# Shaping a minibinder for ribosomal protein uL29

A phenylalanine juts from a helix of uL29, a protein of the bacterial large ribosomal subunit. Together with a nearby histidine, a second phenylalanine and several positively charged side chains, it forms the site for an 83-residue minibinder. Every structure and binding verdict here comes from computation, with no experiment behind it.

The target sequence: MYANEIREMTVEEIEQKLEEAHQELFNLRFQTSIGQLKDYSRVKVVRQDVARLKTVAREKGQKL

The starting binder: QSLAEAVMRQPGLSPENIDAGDRRAIERVLDELERRGMLALARQFVALVEHLRAEGKSPEEIGRTFVKLHREMAEDLDVPFDD

Predicted complex (target, then binder):
Amino acid sequence: MYANEIREMTVEEIEQKLEEAHQELFNLRFQTSIGQLKDYSRVKVVRQDVARLKTVAREKGQKL
Amino acid sequence: QSLAEAVMRQPGLSPENIDAGDRRAIERVLDELERRGMLALARQFVALVEHLRAEGKSPEEIGRTFVKLHREMAEDLDVPFDD
Repeated sequence: MYANEIREMTVEEIEQKLEEAHQELFNLRFQTSIGQLKDYSRVKVVRQDVARLKTVAREKGQKL
Repeated sequence: QSLAEAVMRQPGLSPENIDAGDRRAIERVLDELERRGMLALARQFVALVEHLRAEGKSPEEIGRTFVKLHREMAEDLDVPFDD
């Protein structure tokens, strides 16, 4: 997900995407803890999405 | 009572398996989830403990996993985990 795509979203949409990203990170990290990790690279991708979502939210005047 | 109090009182957690500093840090993470209205994530942390208990994991391993996942969440939420 690229920053220009996020800039077209509302703050409410960004908040929803952040919650979804945190839930996905939890699931991936839980899978790691029980030895069932499926996609190691996905953690990095989702963490990058979290960082981008936070950056754009801050540009819109919200600290998420 | 707070979300942190409810989650930390769950029957699968043994207080002696999570040191006091880690308990305070976990409470900060749970307070932040509550402030953001992310209650589904708090429920996932409870479900995590229930799952590990059902798999027969020791209280020590449950505590370590609970701490580890909260530390990772804290990093993503910009919540200080260390005092």

In the starting model, the binder's third and fourth helices surround target Phe26, while its acidic residues pair with target Arg29 and Lys54. Each mutant is compared with its parent, the best design so far.

## Around the aromatic patch

Binder Arg36, in helix 2, grazes target Leu64, while Leu69, in helix 4, rests against target Phe26, Arg29 and Phe30. Does changing arginine 36 to leucine and leucine 69 to alanine make a better binder? No, predicted binding is worse.

Leu36 settles against target Leu64, but Ala69 only brushes target Phe26. Lost packing may be the cost, though either mutation could be responsible.

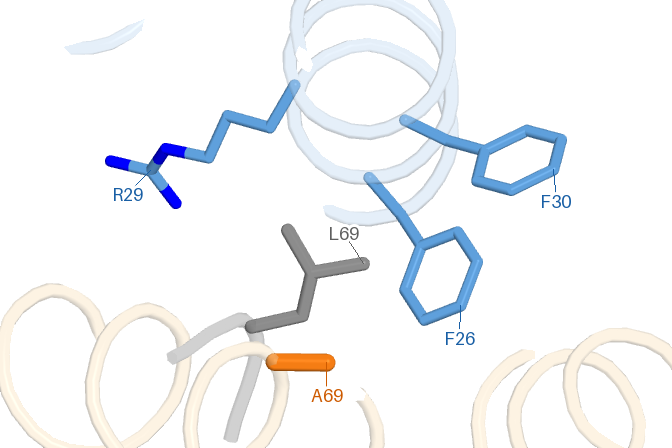
Leucine 69 to alanine beside target Phe26, Arg29 and Phe30, with the old side chain gray, the new one orange and target residues blue. Only one of the repeated predictions is pictured each time, with dashes for its possible hydrogen bonds; the discussion ignores those that don't recur across predictions.

Binder Gln44, in helix 3, lies against target Phe26 and hydrogen-bonds to Asn27. Does glutamine 44 to isoleucine improve binding, or is it a liability? It is a predicted liability.

Ile44 contacts target Phe26, Asn27 and Phe30 without the hydrogen bond, and binder Phe45 and Leu48 lose touch with Phe26. This position may need a polar group.

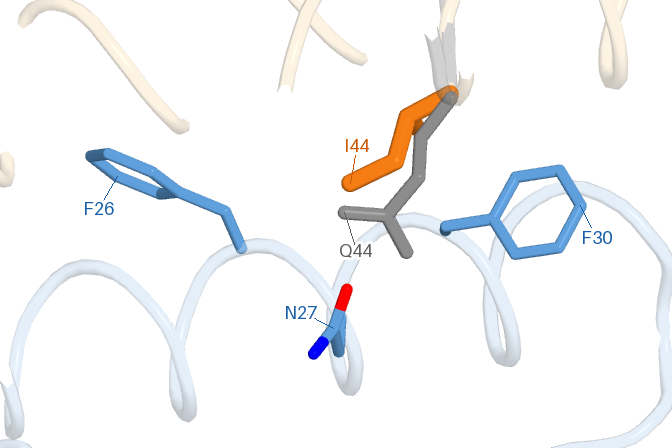
Glutamine 44 to isoleucine near target Phe26, Asn27 and Phe30, with the old binder laid onto the new pose.

Met38, in a binder loop, touches target Glu19 and His22. Would you expect methionine 38 to asparagine to loosen the hold? No, the modelled hold tightens, and this mutant becomes the parent.

Asn38 keeps only the Glu19 contact, and binder Asp76 now reaches target Leu25. A short amide plausibly suits this charged edge better than a long, greasy chain.

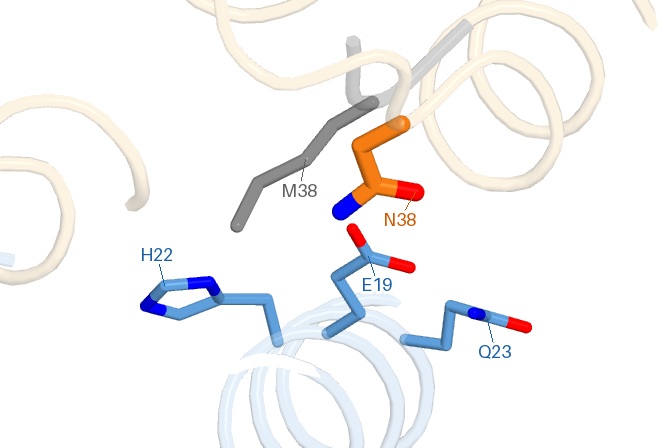
Methionine 38 to asparagine beside target Glu19, His22 and Gln23.

On binder helix 3, Leu41 meets target His22 and Phe26, and Leu48 meets target Phe26 and Phe30. Is a mutant with leucine 41 to tyrosine and leucine 48 to tyrosine the better binder? No, it is predicted to bind far worse.

Tyr48 keeps both partners and hydrogen-bonds to target Asn27, but Tyr41 loses His22, and binder Phe45 leaves Phe26. The added rings may crowd the patch, although their effects cannot be separated.

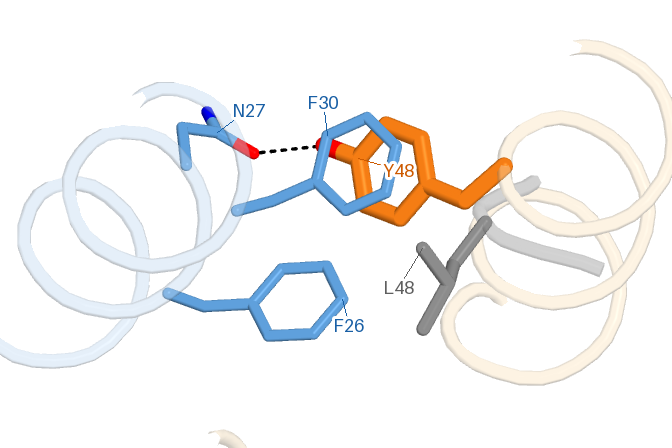
Leucine 48 to tyrosine among target Phe26, Asn27 and Phe30.

Binder Phe45 also leans on target Phe26. Does phenylalanine 45 to isoleucine help or hurt? It hurts computed binding.

Ile45 still touches Phe26, but binder Gln44 loses its hydrogen bond to target Asn27, and binder Asp76 its salt bridge to target Arg47. The ring may help position both helices.

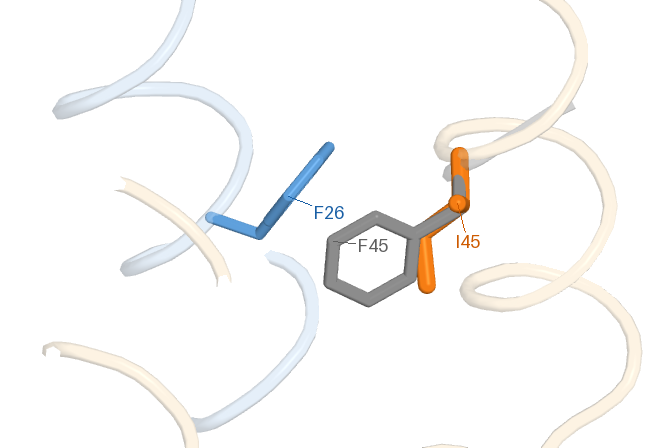
Phenylalanine 45 to isoleucine next to target Phe26.

Met73, on binder helix 4, spans target His22, Leu25, Phe26 and Arg29. Would methionine 73 to leucine weaken the grip? No, the predicted grip is about the same, and the parent stays.

Leu73 retains only His22, so the contacts do not explain why the change is tolerated.

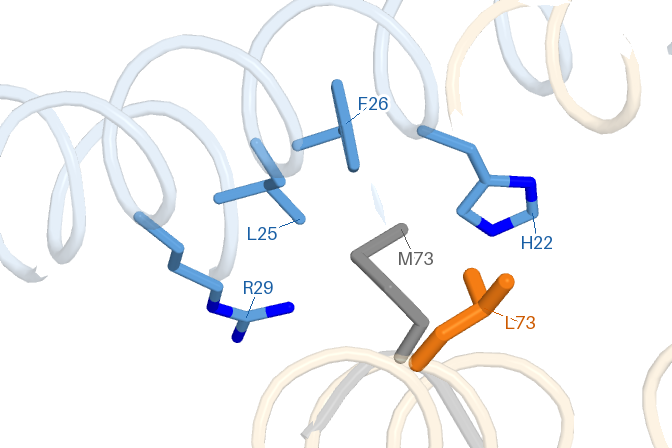
Methionine 73 to leucine with target His22, Leu25, Phe26 and Arg29.

## The rim and the basic cluster

Binder Arg36 skims target Glu19, His22 and Leu64 in this parent. Does arginine 36 to proline give a better binder? No, the prediction is far worse.

Pro36 just reaches Glu19, and the pose shifts. The binder's tail gains contacts with target Arg47, Ala51 and Thr55, while helix 3 gives up some aromatic packing. Proline may distort helix 2, or the arginine itself may matter.

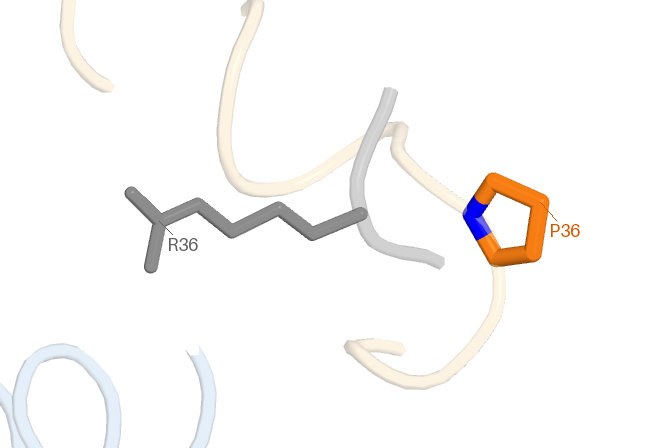
Arginine 36 to proline, with the old binder laid onto the new pose and no target residue close enough to draw.

Binder Asp76, in helix 4, forms salt bridges with target Arg29 and Arg47, touches Leu25, and makes backbone hydrogen bonds with His22 and Lys54. Is aspartate 76 to tryptophan an asset or a liability? It is a severe liability in the model.

The binder shifts, with Trp76 hydrogen-bonding to target His22 and lying against it and Phe26. A bulky, neutral ring probably cannot replace a carboxylate held between two arginines.

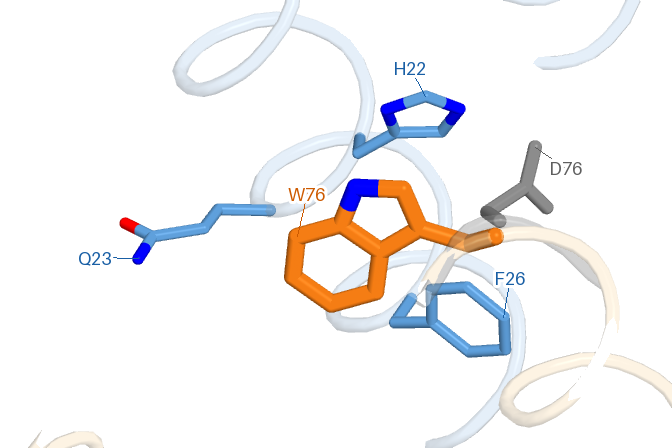
Aspartate 76 to tryptophan near target His22, Gln23 and Phe26, with the old binder laid onto the new pose.

## Along the fourth helix

Binder Thr65 sits just within reach of target Ser33, and binder Leu69 contacts target Phe26 and Arg29. Would you expect threonine 65 to isoleucine with leucine 69 to asparagine to loosen the hold? No, it is predicted to tighten, and both mutations carry forward.

Ile65 still only grazes Ser33, but Asn69 hydrogen-bonds to it, and binder Glu72 gains a salt bridge to target Arg29. These polar pairings may help, as may isoleucine's greater comfort in a helix, so neither mutation gets sole credit.

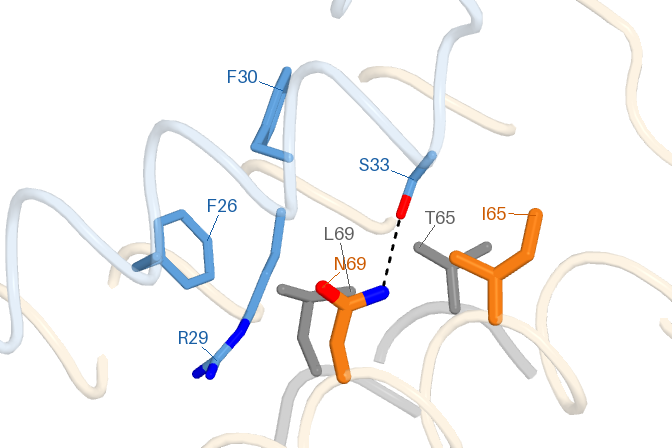
Leucine 69 to asparagine and threonine 65 to isoleucine with target Phe26, Arg29, Phe30 and Ser33.

With binder Asn69 now bonded to target Ser33, does asparagine 69 to tyrosine beat the new parent? No, computed binding is far worse.

Tyr69 hydrogen-bonds to the backbone of target Phe26 and presses against Arg29 and Phe30. The Ser33 bond is gone, and binder Leu41 loses target His22. The ring may be too large for the helices to seat well.

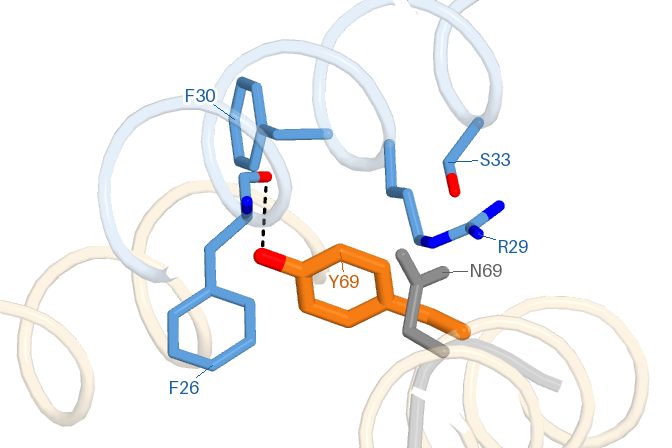
Asparagine 69 to tyrosine beside target Phe26, Arg29, Phe30 and Ser33.

Binder Asp76 still bridges target Arg29 and Arg47. Does aspartate 76 to tyrosine improve binding or harm it? Predicted binding suffers badly.

The mutant cannot be placed reliably, so its contacts are unknown. Loss of the negative charge is a likely cause.

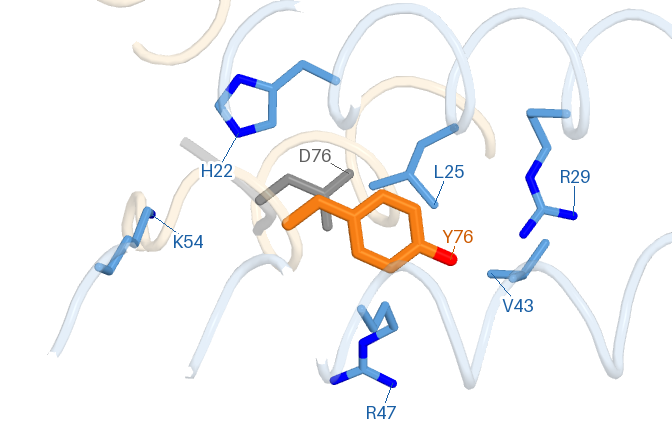
Aspartate 76 to tyrosine with target His22, Leu25, Arg29, Val43, Arg47 and Lys54.

## Around the target's histidine

Binder Arg36 brushes target His22 and Leu64, while binder Asp76 holds the two target arginines. Would arginine 36 to phenylalanine plus aspartate 76 to proline loosen the grip? Yes, the modelled grip is much weaker.

No trustworthy pose emerges. Proline removes the charge and could bend helix 4, but the mutation at 36 may contribute too.

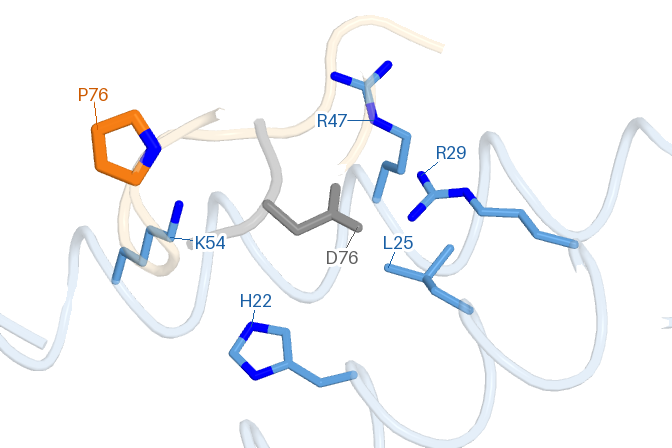
Aspartate 76 to proline near target His22, Leu25, Arg29, Arg47 and Lys54, with the mutant laid onto the parent's pose.

Consider binder Arg36 alone, with its light touch on target His22 and Leu64. Does arginine 36 to methionine make a better binder? No, it is expected to bind far worse.

Met36 still grazes His22, and the contacts do not explain so large a drop. Arginine might support the binder's own fold or charge balance.

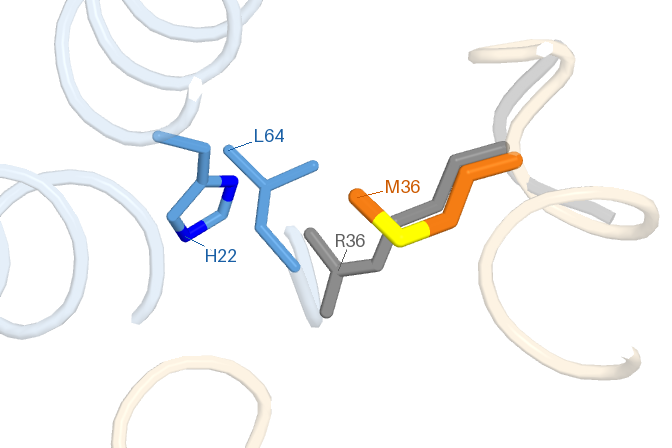
Arginine 36 to methionine near target His22 and Leu64.

Binder Leu41 nestles against target His22, Gln23 and Phe26. Is leucine 41 to phenylalanine a gain or a liability? It is a large predicted liability.

Phe41 keeps the same partners. Elsewhere, binder Asn38 gains a hydrogen bond to target Glu19, and binder Asp76 loses target Leu25. Like the earlier tyrosine, a ring may fit this space poorly.

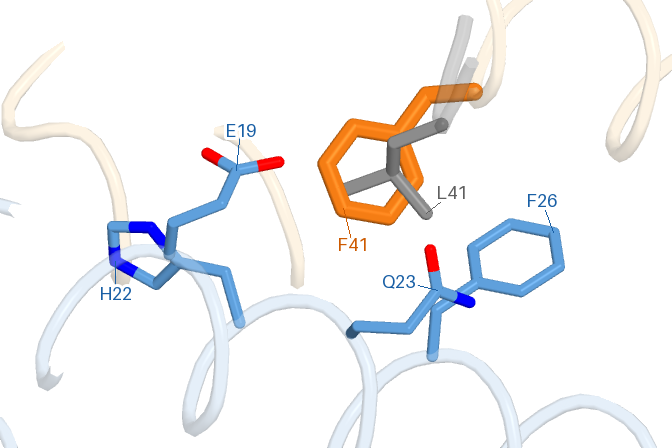
Leucine 41 to phenylalanine among target Glu19, His22, Gln23 and Phe26.

Binder Gln44 now hydrogen-bonds to target Gln23 and lies against Phe26. Would you expect glutamine 44 to serine to loosen the hold? No, the computed hold tightens, and this mutant becomes the parent.

Ser44 keeps both interactions, and binder Met73 picks up target His22. Unlike isoleucine, serine preserves side-chain hydrogen bonding, and its small size may permit closer seating.

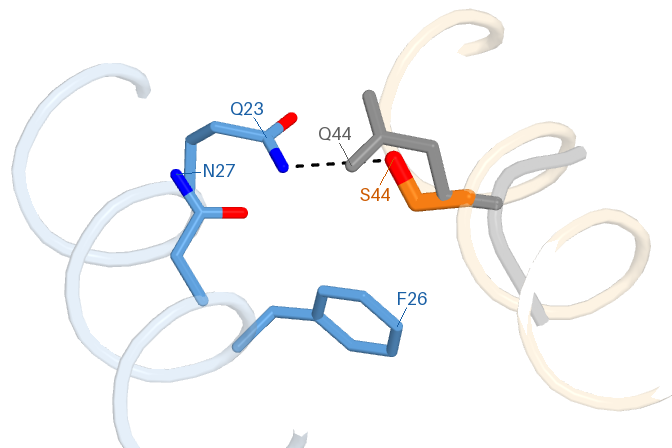
Glutamine 44 to serine beside target Gln23, Phe26 and Asn27.

In this parent, binder Asp76 retains its links to target His22, Leu25, Arg29, Arg47 and Lys54. Does aspartate 76 to tryptophan give a better binder here? No, predicted binding is again far worse.

This time there is no dependable pose, which is consistent with the salt bridges serving as an anchor.

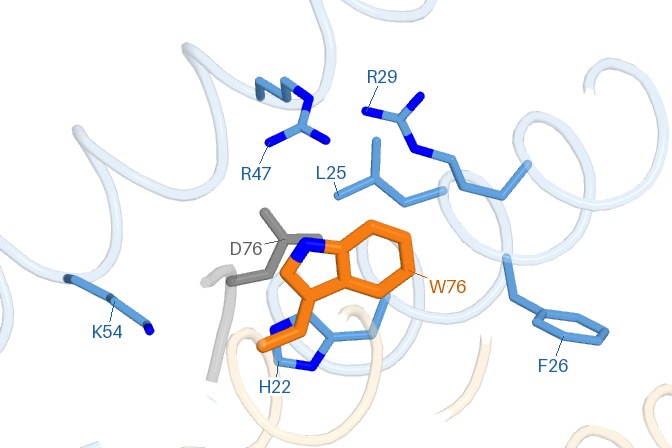
Aspartate 76 to tryptophan with target His22, Leu25, Phe26, Arg29, Arg47 and Lys54.

## The whole interface

The best design combines methionine 38 to asparagine, glutamine 44 to serine, threonine 65 to isoleucine and leucine 69 to asparagine. It is predicted to bind far better than the start, with a confidently modelled interface.

Its sequence: QSLAEAVMRQPGLSPENIDAGDRRAIERVLDELERRGNLALARSFVALVEHLRAEGKSPEEIGRIFVKNHREMAEDLDVPFDD

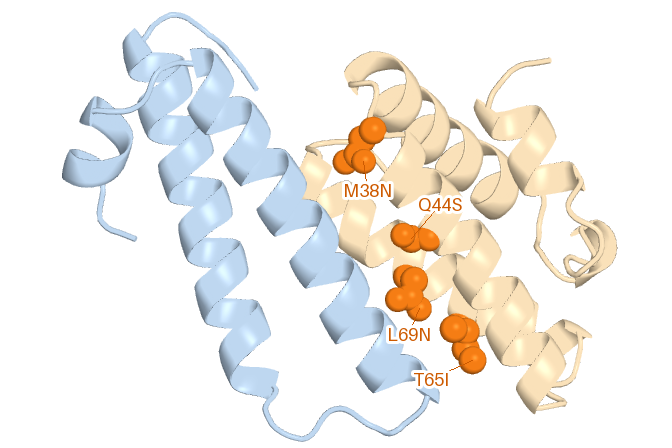
The final complex, with the target pale blue, the binder pale orange and side chains that differ from the start as orange spheres.

The predictions favor a fitted hydrophobic surface around target Phe26, formed by binder Leu41, Phe45, Leu48 and Met73, with leucine tolerated at 73. Beside it, they favor aspartate at 76, pairing with target Arg29 and Arg47. Binder Glu72, Glu75 and Asp78 add salt bridges, though none was mutated.

Around that core, the models prefer compact polar residues on the binder: asparagine at 38, serine at 44, and asparagine at 69 together with isoleucine at 65. They also favor keeping Arg36, despite its slight contact. They disfavor aromatic rings at 41 and 69, isoleucine at 44 or 45, and giving up the aspartate at 76.